The binder, a nanobody, covered a largely nonpolar surface on the Immunity protein 40 domain-containing protein from Chitinophaga, where a strand runs into a loop beside a helix. Every structure described here, and every gain, loss or tie in binding, was a computational estimate rather than a measurement.

Target sequence: MKLVGFIKELDNYDWASPLCNELGEESNAEELVNNIISYLEKGKLILGWMGYFVDLRTQDPIAPHAFLTDGVWVWPSYYLYYLKMYPQYKLDNSFINYLREKNFVIGEILNEDAILNEFIEKLKN

Starting nanobody: QVKLEESGGGSVQAGGSLRLSCAASGHTIRDSGVGWFRQVPGKEREGVARIIPSKGTTWYADSVRDRFTISQDNAKNTVYLQMNSLKLEDTAIYYCTLFLKIEGLPNLARLVWGQGTQVTVSS

Backbone model:
């Protein structure tokens, strides 16, 4: 299981990065970002709660309190929002290479319970 | 195998009312939280209402507070969403949701979803 898109200020996990560290100097290609967002929207929700993540500055709701997967990677629901909000959001090269190899097509997810259990163990440690 | 079946959706004029039902099988709703989410095409799912049947505790999104009421019938293993004073912005697919507790994670749950039921509000 691999993790992408976690922001420390939103989830407060020790292994997550602060937002300021996730912003680069170069803007991402719009077509690439759109392909990533389209892929992430098709993820399977594996864990959640009532309510929303909020924008750190405005406190407006930005995403349901949820975590999604494609069977290999897990991401928070707010990852899509920050990809759209910040053109300079740093992209994870391992994740992008993985998506390119799949031609941005999400497959059938057969190992949902295994991924959920692995993620739960990560959250507890 | 846990299964959730929603019913009661449909079309209604603004200001009208609908009552959604969610019958659960393979799990007793008394032991878990049950709720409703909704989704407008092109937008993320949002939580609407939740009830913890063993405690009677309810939660409502601000957008539906005082208009929607969640309730339960434990004998029928069924939860209801009474939707009054419906507005155009309430048009969405409504999903029944079961919150399965995770030991050690008090504010996170595994979610089980129904197939969804369409609610359409027209002027």
């Amino acid at each position: 299981m691999k993790l992408v898109g976690f922001i420390k200020e939103l989830d407060n996990y020790d292994w997550a990065s602060p937002l300021c560290n996730e912003l680069g100097e170069e803007s991402n290609a719009e077509e690439l970002v759109n392909n990533i967002i389209s892929y992430l929207e098709k993820g399977k929700l594996i864990l959640g709660w009532m309510g929303y993540f909020v924008d750190l500055r405005t406190q407006d709701p930005i995403a349901p309190h949820a975590f999604l997967t494609d069977g290999v990677w897990v991401w928070p629901s707010y990852y899509l929002y920050y990809l759209k909000m910040y053109p300079q959001y740093k992209l994870d090269n391992s994740f992008i290479n993985y998506l390119r190899e799949k031609n941005f097509v999400i497959g059938e997810i057969l190992n949902e319970d295994a991924i959920l259990n692995e993620f739960i163990e990560k959250l507890k440690n | 195998q846990v299964k959730l079946e929603e019913s009661g959706g449909g079309s209604v004029q603004a200001g009208g009312s609908l009552r959604l039902s969610c019958a659960a099988s393979g799990h007793t709703i008394r032991d878990s939280g049950v709720g409703w989410f909704r989704q407008v095409p092109g937008k993320e799912r949002e939580g609407v209402a939740r009830i913890i049947p063993s405690k009677g505790t309810t939660w409502y999104a601000d957008s539906v507070r005082d208009r929607f009421t969640i309730s339960q019938d434990n004998a029928k293993n069924t939860v209801y969403l009474q939707m009054n004073s419906l507005k155009l912005e309430d048009t969405a697919i409504y999903y029944c949701t079961l919150f399965l507790k995770i030991e050690g994670l008090p504010n996170l749950a595994r979610l089980v979803w129904g197939q969804g039921t369409q609610v359409t509000v027209s002027s």

Residues are numbered sequentially along each chain, without an antibody numbering scheme. Swaps always refer to the binder.

## Round 1: G33V

Gly33 in CDR1 had no steady contact with the target. In this binder, G33V reduced predicted binding, so the starting design stayed. The valine reached the target's Met50, but that added contact did not explain the loss.

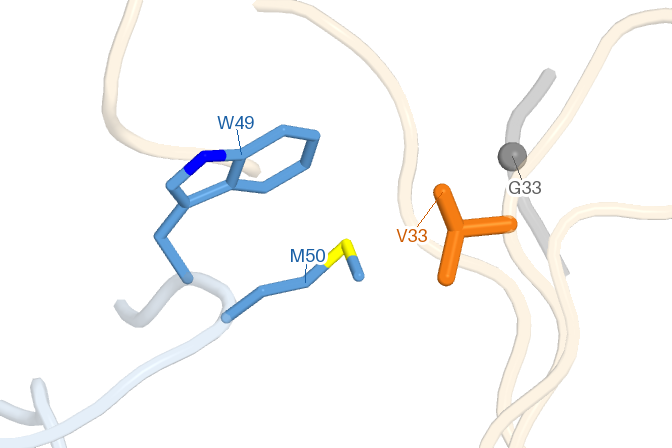
G33V near the target's Trp49 and Met50, with the old side chain gray, the new one orange and target residues blue. In every panel, a dashed line is a polar contact in that particular model; the description keeps to bonds found in a majority of the models.

## Round 2: I102M and E103W

In CDR3, Ile102 lay against the target's Leu47 and Ile120, while the backbone of Glu103 hydrogen-bonded to the target's Lys124. With these swaps, the binder ended up binding far worse in the prediction. No reliable complex emerged. Flexible methionine may have fitted the nonpolar patch poorly, or bulky tryptophan may have disturbed the loop.

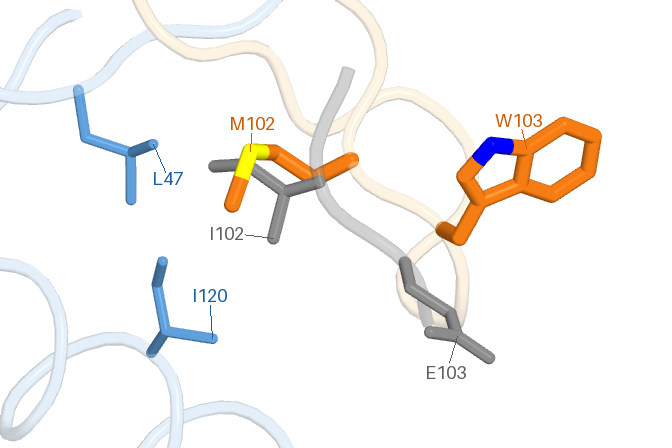
I102M and E103W with the target's Leu47 and Ile120.

## Round 3: R50N and A109L

Arg50 in CDR2 rested on the target's Trp49 and Met50. Ala109 in CDR3 touched Trp49 and shared a backbone-to-backbone hydrogen bond with the target's Gly48. With both replaced, the binder was expected to bind much less tightly. Its placement became uncertain. Leucine may have crowded the paired backbones, though losing arginine's long side chain could also have mattered.

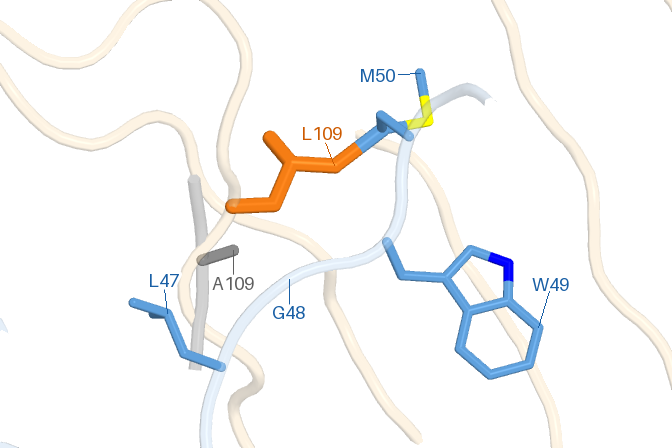
A109L beside the target's Leu47, Gly48, Trp49 and Met50.

## Round 4: I52L and A109G

Ile52 in CDR2 made no lasting target contact, while Ala109 touched the target's Trp49 and bonded to Gly48. Together, these swaps boosted predicted binding, and both were carried forward.

Leu52 reached the target's Met50. Gly109 gave up the Trp49 contact but kept the backbone bond. Elsewhere in CDR3, Phe99 gained a contact with Gly48, and Lys101 and Asn107 met Trp49. Removing a methyl group may have let the loop settle closer, although neither swap was tested alone.

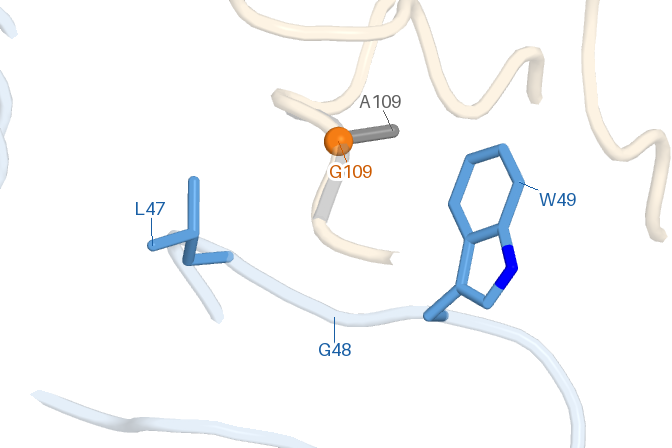
A109G beside the target's Leu47, Gly48 and Trp49.

## Round 5: F99I and L108F

In CDR3, Phe99 covered the target's Gly48, Trp49 and Met50, and Leu108 sat against the target's Leu47 and Phe67. This pair left the binder with far worse modelled binding than the best design so far. There was no dependable structure to inspect. Isoleucine perhaps could not replace a broad, flat ring, or phenylalanine was too large for the leucine's space.

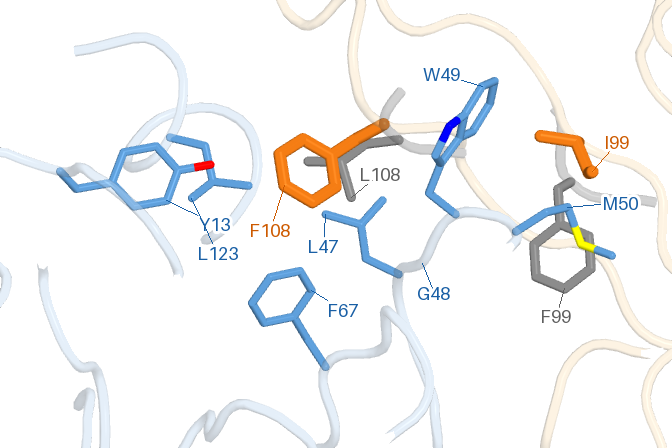
L108F and F99I among target residues including Leu47, Trp49, Met50 and Phe67.

## Round 6: K101A and L108P

Lys101 leaned on the target's Trp49, and Leu108 on Leu47 and Phe67. With these swaps, the binder was expected to bind far less tightly. It found no convincing position on the target. Alanine lacks the long hydrocarbon stretch that lysine can lay along a ring, and proline restricts the backbone, here right next to the bond with Gly48. Either could have been responsible.

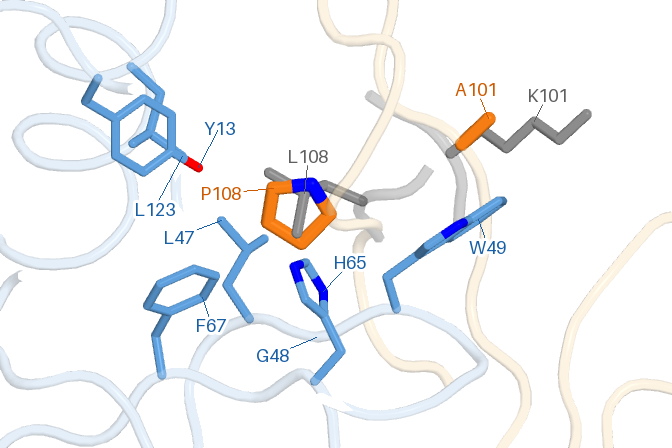
L108P and K101A with target residues including Leu47, Trp49 and Phe67.

## Round 7: K101V and G109Y

Lys101 contacted the target's Trp49, and Gly109 supplied the backbone bond to Gly48. In this binder, the two swaps sharply reduced predicted binding. The complex could not be modelled with confidence. Tyrosine plausibly needed more room than the closely paired backbones allowed, while valine may have been too short to stand in for lysine.

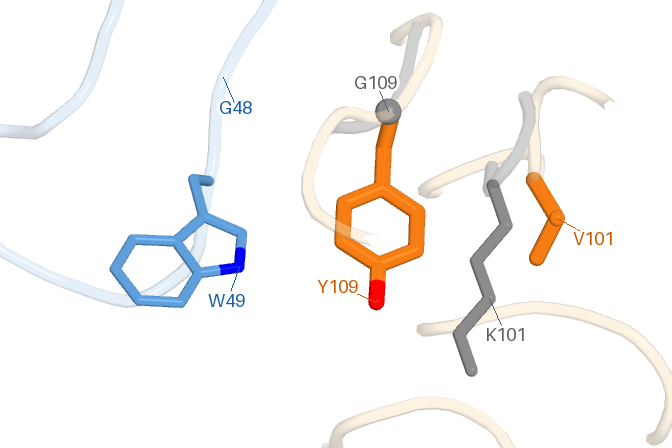
G109Y and K101V near the target's Gly48 and Trp49.

## Round 8: I102F and L105I

Ile102 touched the target's Leu47 and Ile120, and Leu105, also in CDR3, lay along the target's helix at Ile120, Leu123 and Lys124. After these swaps, the binder ended up with much worse computed binding. No trustworthy arrangement was found. Both positions remained hydrophobic, which suggested that side-chain shape mattered on this patch.

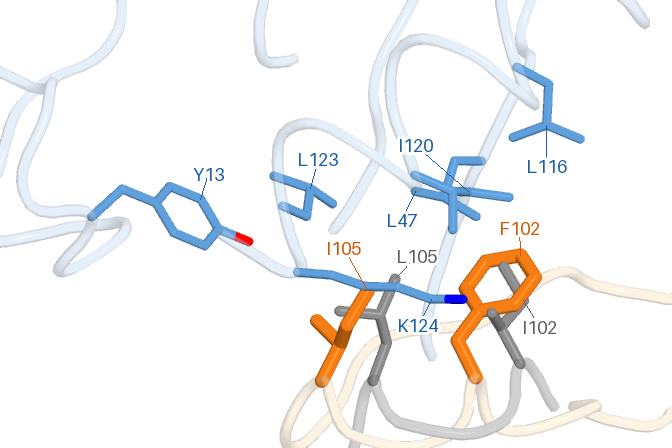
L105I and I102F with target residues including Leu47, Ile120, Leu123 and Lys124.

## Round 9: G33A and I102V

Gly33 by now grazed the target's Trp49 and Met50, while Ile102 bridged Leu47 and Ile120. With this pair, the binder was expected to bind about as tightly as the best design so far, and neither swap was kept. Ala33 pressed against Trp49 and Met50, whereas the shorter Val102 held Ile120 but lost Leu47. A gain and a loss may have cancelled.

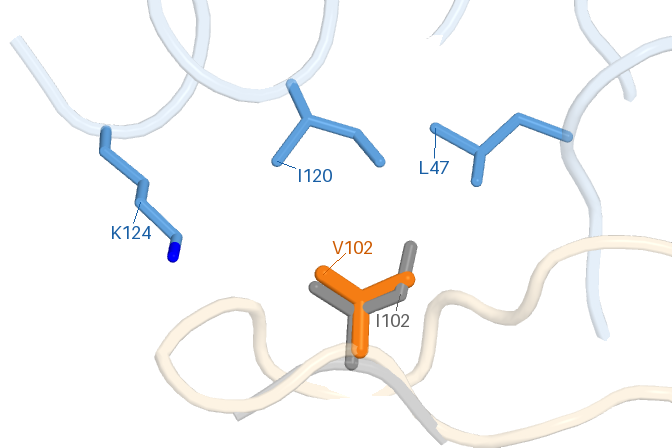
I102V with the target's Leu47, Ile120 and Lys124.

## Round 10: T58Y

Thr58 in CDR2 had no consistent contact with the target. In this binder, T58Y lowered predicted binding and was dropped. The tyrosine made no steady contact either, and the binder's Asn107 lost its hold on the target's Trp49. Any effect was presumably indirect.

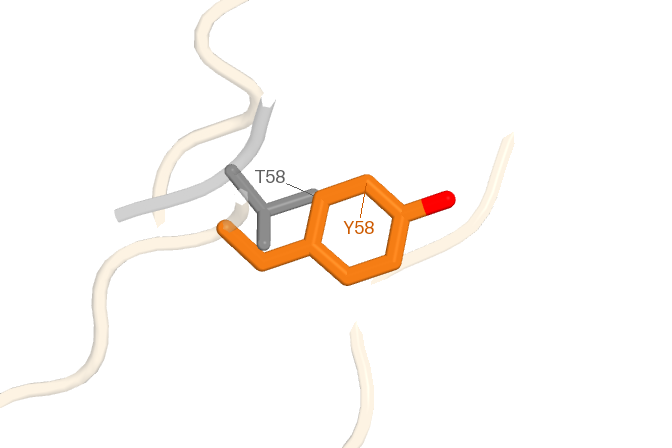
T58Y, with no target residue close enough to be drawn.

## Round 11: L52E

Leu52 rested on the target's Met50. As for L52E, the binder ended up binding about as well as before in the model, so leucine stayed. Glutamate also touched Met50, perhaps through the nonpolar part of its side chain. The position appeared to tolerate a charge.

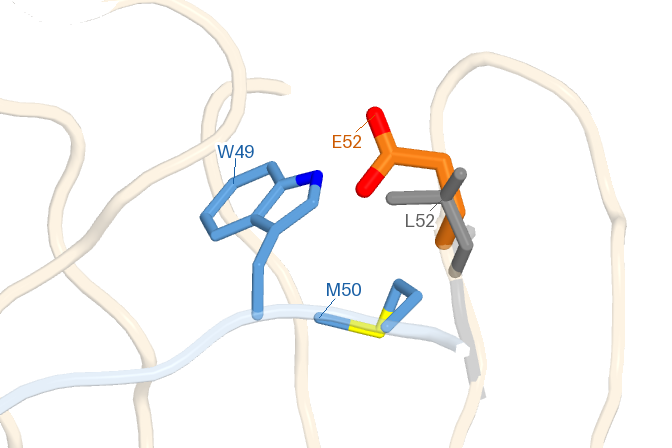
L52E near the target's Trp49 and Met50.

## Round 12: G33V

Gly33 only brushed the target's Trp49 and Met50 in the best design so far. With G33V, the binder was expected to bind more tightly, and the swap was kept.

Valine now nestled against both residues, whereas in round 1 it had reached only Met50 and predicted binding had fallen. The two backgrounds differed only by I52L and A109G, which had probably shifted the fit so that a small, branched side chain could fill the gap.

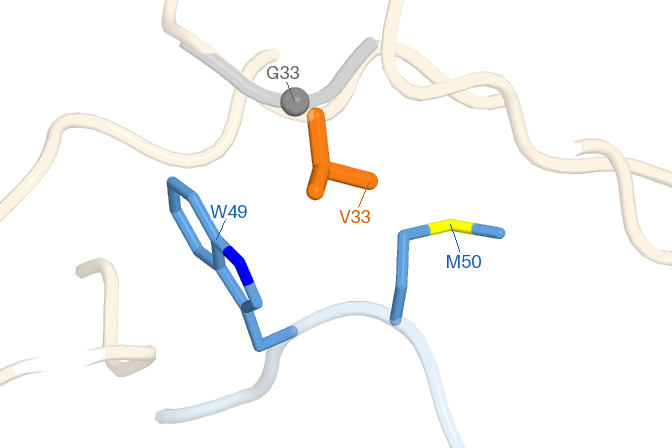
G33V beside the target's Trp49 and Met50.

## Round 13: S32N and F99Y

Ser32 in CDR1 skimmed the target's Trp49, and Phe99 lay on Gly48 and Trp49. These swaps improved predicted binding, and both were retained.

Asn32 remained peripheral, and Tyr99 kept the ring's contacts. The binder's Arg110 regained a salt bridge to the target's Asp113, seen in the starting design, while the binder's Arg50 lost a hydrogen bond to the Trp49 backbone. A subtle repositioning may have helped, but neither swap could be credited alone.

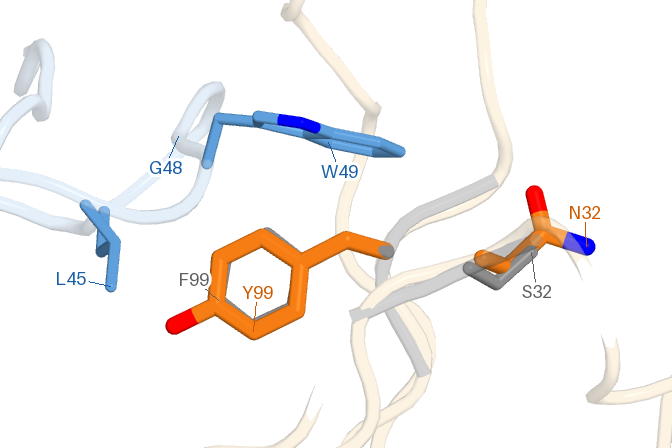
F99Y and S32N with the target's Leu45, Gly48 and Trp49.

## Round 14: T58Y and L111I

Thr58 made only glancing contact with the target's Met50, and Leu111 in CDR3 spanned the target's Leu45 and Leu47. With these swaps, the binder ended up about level in predicted binding, and neither was adopted. Tyr58 stayed marginal and Ile111 touched only Leu45. The binder also lost the contact from Thr57 to Met50 and the Arg110 salt bridge. The contacts did not explain why these losses had no clear cost.

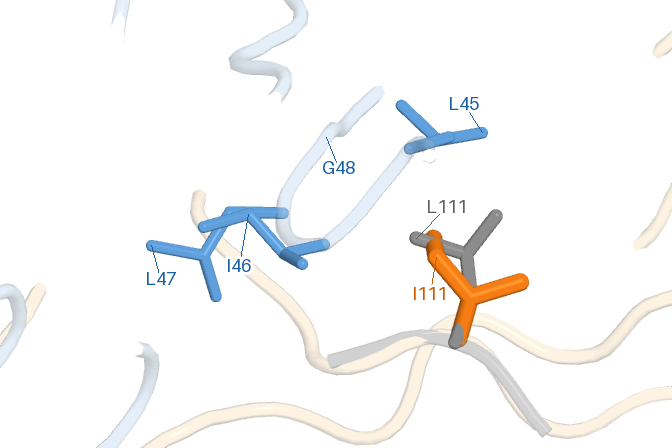
L111I along the target's Leu45, Ile46, Leu47 and Gly48.

## Round 15: L52M and G109E

Leu52 now lay only lightly against the target's Trp49 and Met50, and Gly109 still bonded to Gly48. With this pair, the binder was expected to bind much less tightly, and it was discarded. No credible complex was obtained. Since position 52 had earlier tolerated glutamate, the likelier cause was a larger, charged side chain at 109, though this was not isolated.

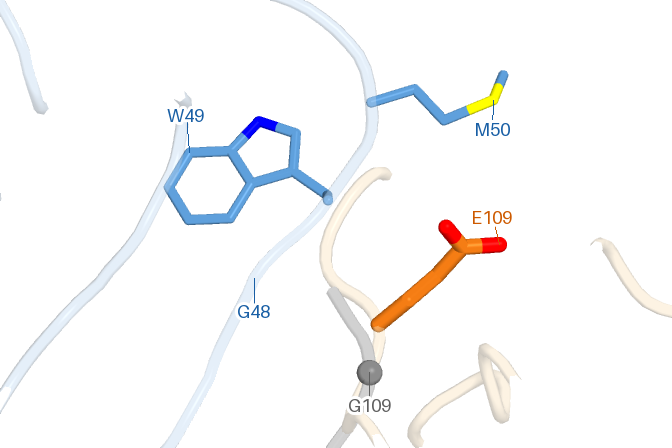
G109E near the target's Gly48, Trp49 and Met50.

## What the predictions favored

The best design overall came from round 13 and carried S32N, G33V, I52L, F99Y and A109G. Its interface was modelled with confidence, and it was predicted to bind far better than the start.

Final nanobody: QVKLEESGGGSVQAGGSLRLSCAASGHTIRDNVVGWFRQVPGKEREGVARILPSKGTTWYADSVRDRFTISQDNAKNTVYLQMNSLKLEDTAIYYCTLYLKIEGLPNLGRLVWGQGTQVTVSS

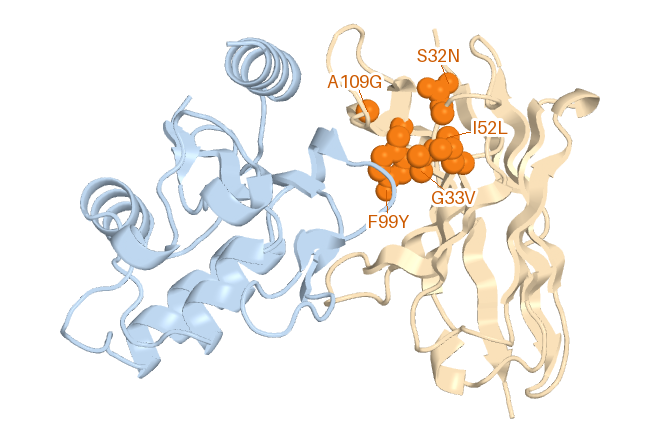
The final complex, with the target pale blue, the binder pale orange and side chains that differ from the start as orange spheres.

The predictions favored a CDR3 that lay close along the target's strand, with glycine at binder position 109 pairing with the backbone of Gly48. Around the target's Trp49 and Met50, they favored an aromatic ring at 99, the long side chains of Arg50 and Lys101 and, once Leu52 and Gly109 were present, valine at 33.

The binder's aliphatic Ile102, Leu105, Leu108 and Leu111 covered the nonpolar patch formed by the target's Leu45, Leu47, Phe67, Ile120 and Leu123. At its edge, the binder's Arg110 paired with Asp113, and the Glu103 backbone bonded to Lys124. Position 52 was more forgiving, and tyrosine at 58 brought no predicted gain.

The changes to avoid were anything larger than alanine at 109, methionine or phenylalanine at 102, loss of the ring at 99, shorter residues at 50 or 101, and replacement of Glu103, Leu105 or Leu108. Each appeared only in paired swaps, so these cautions applied most firmly to the combinations tried.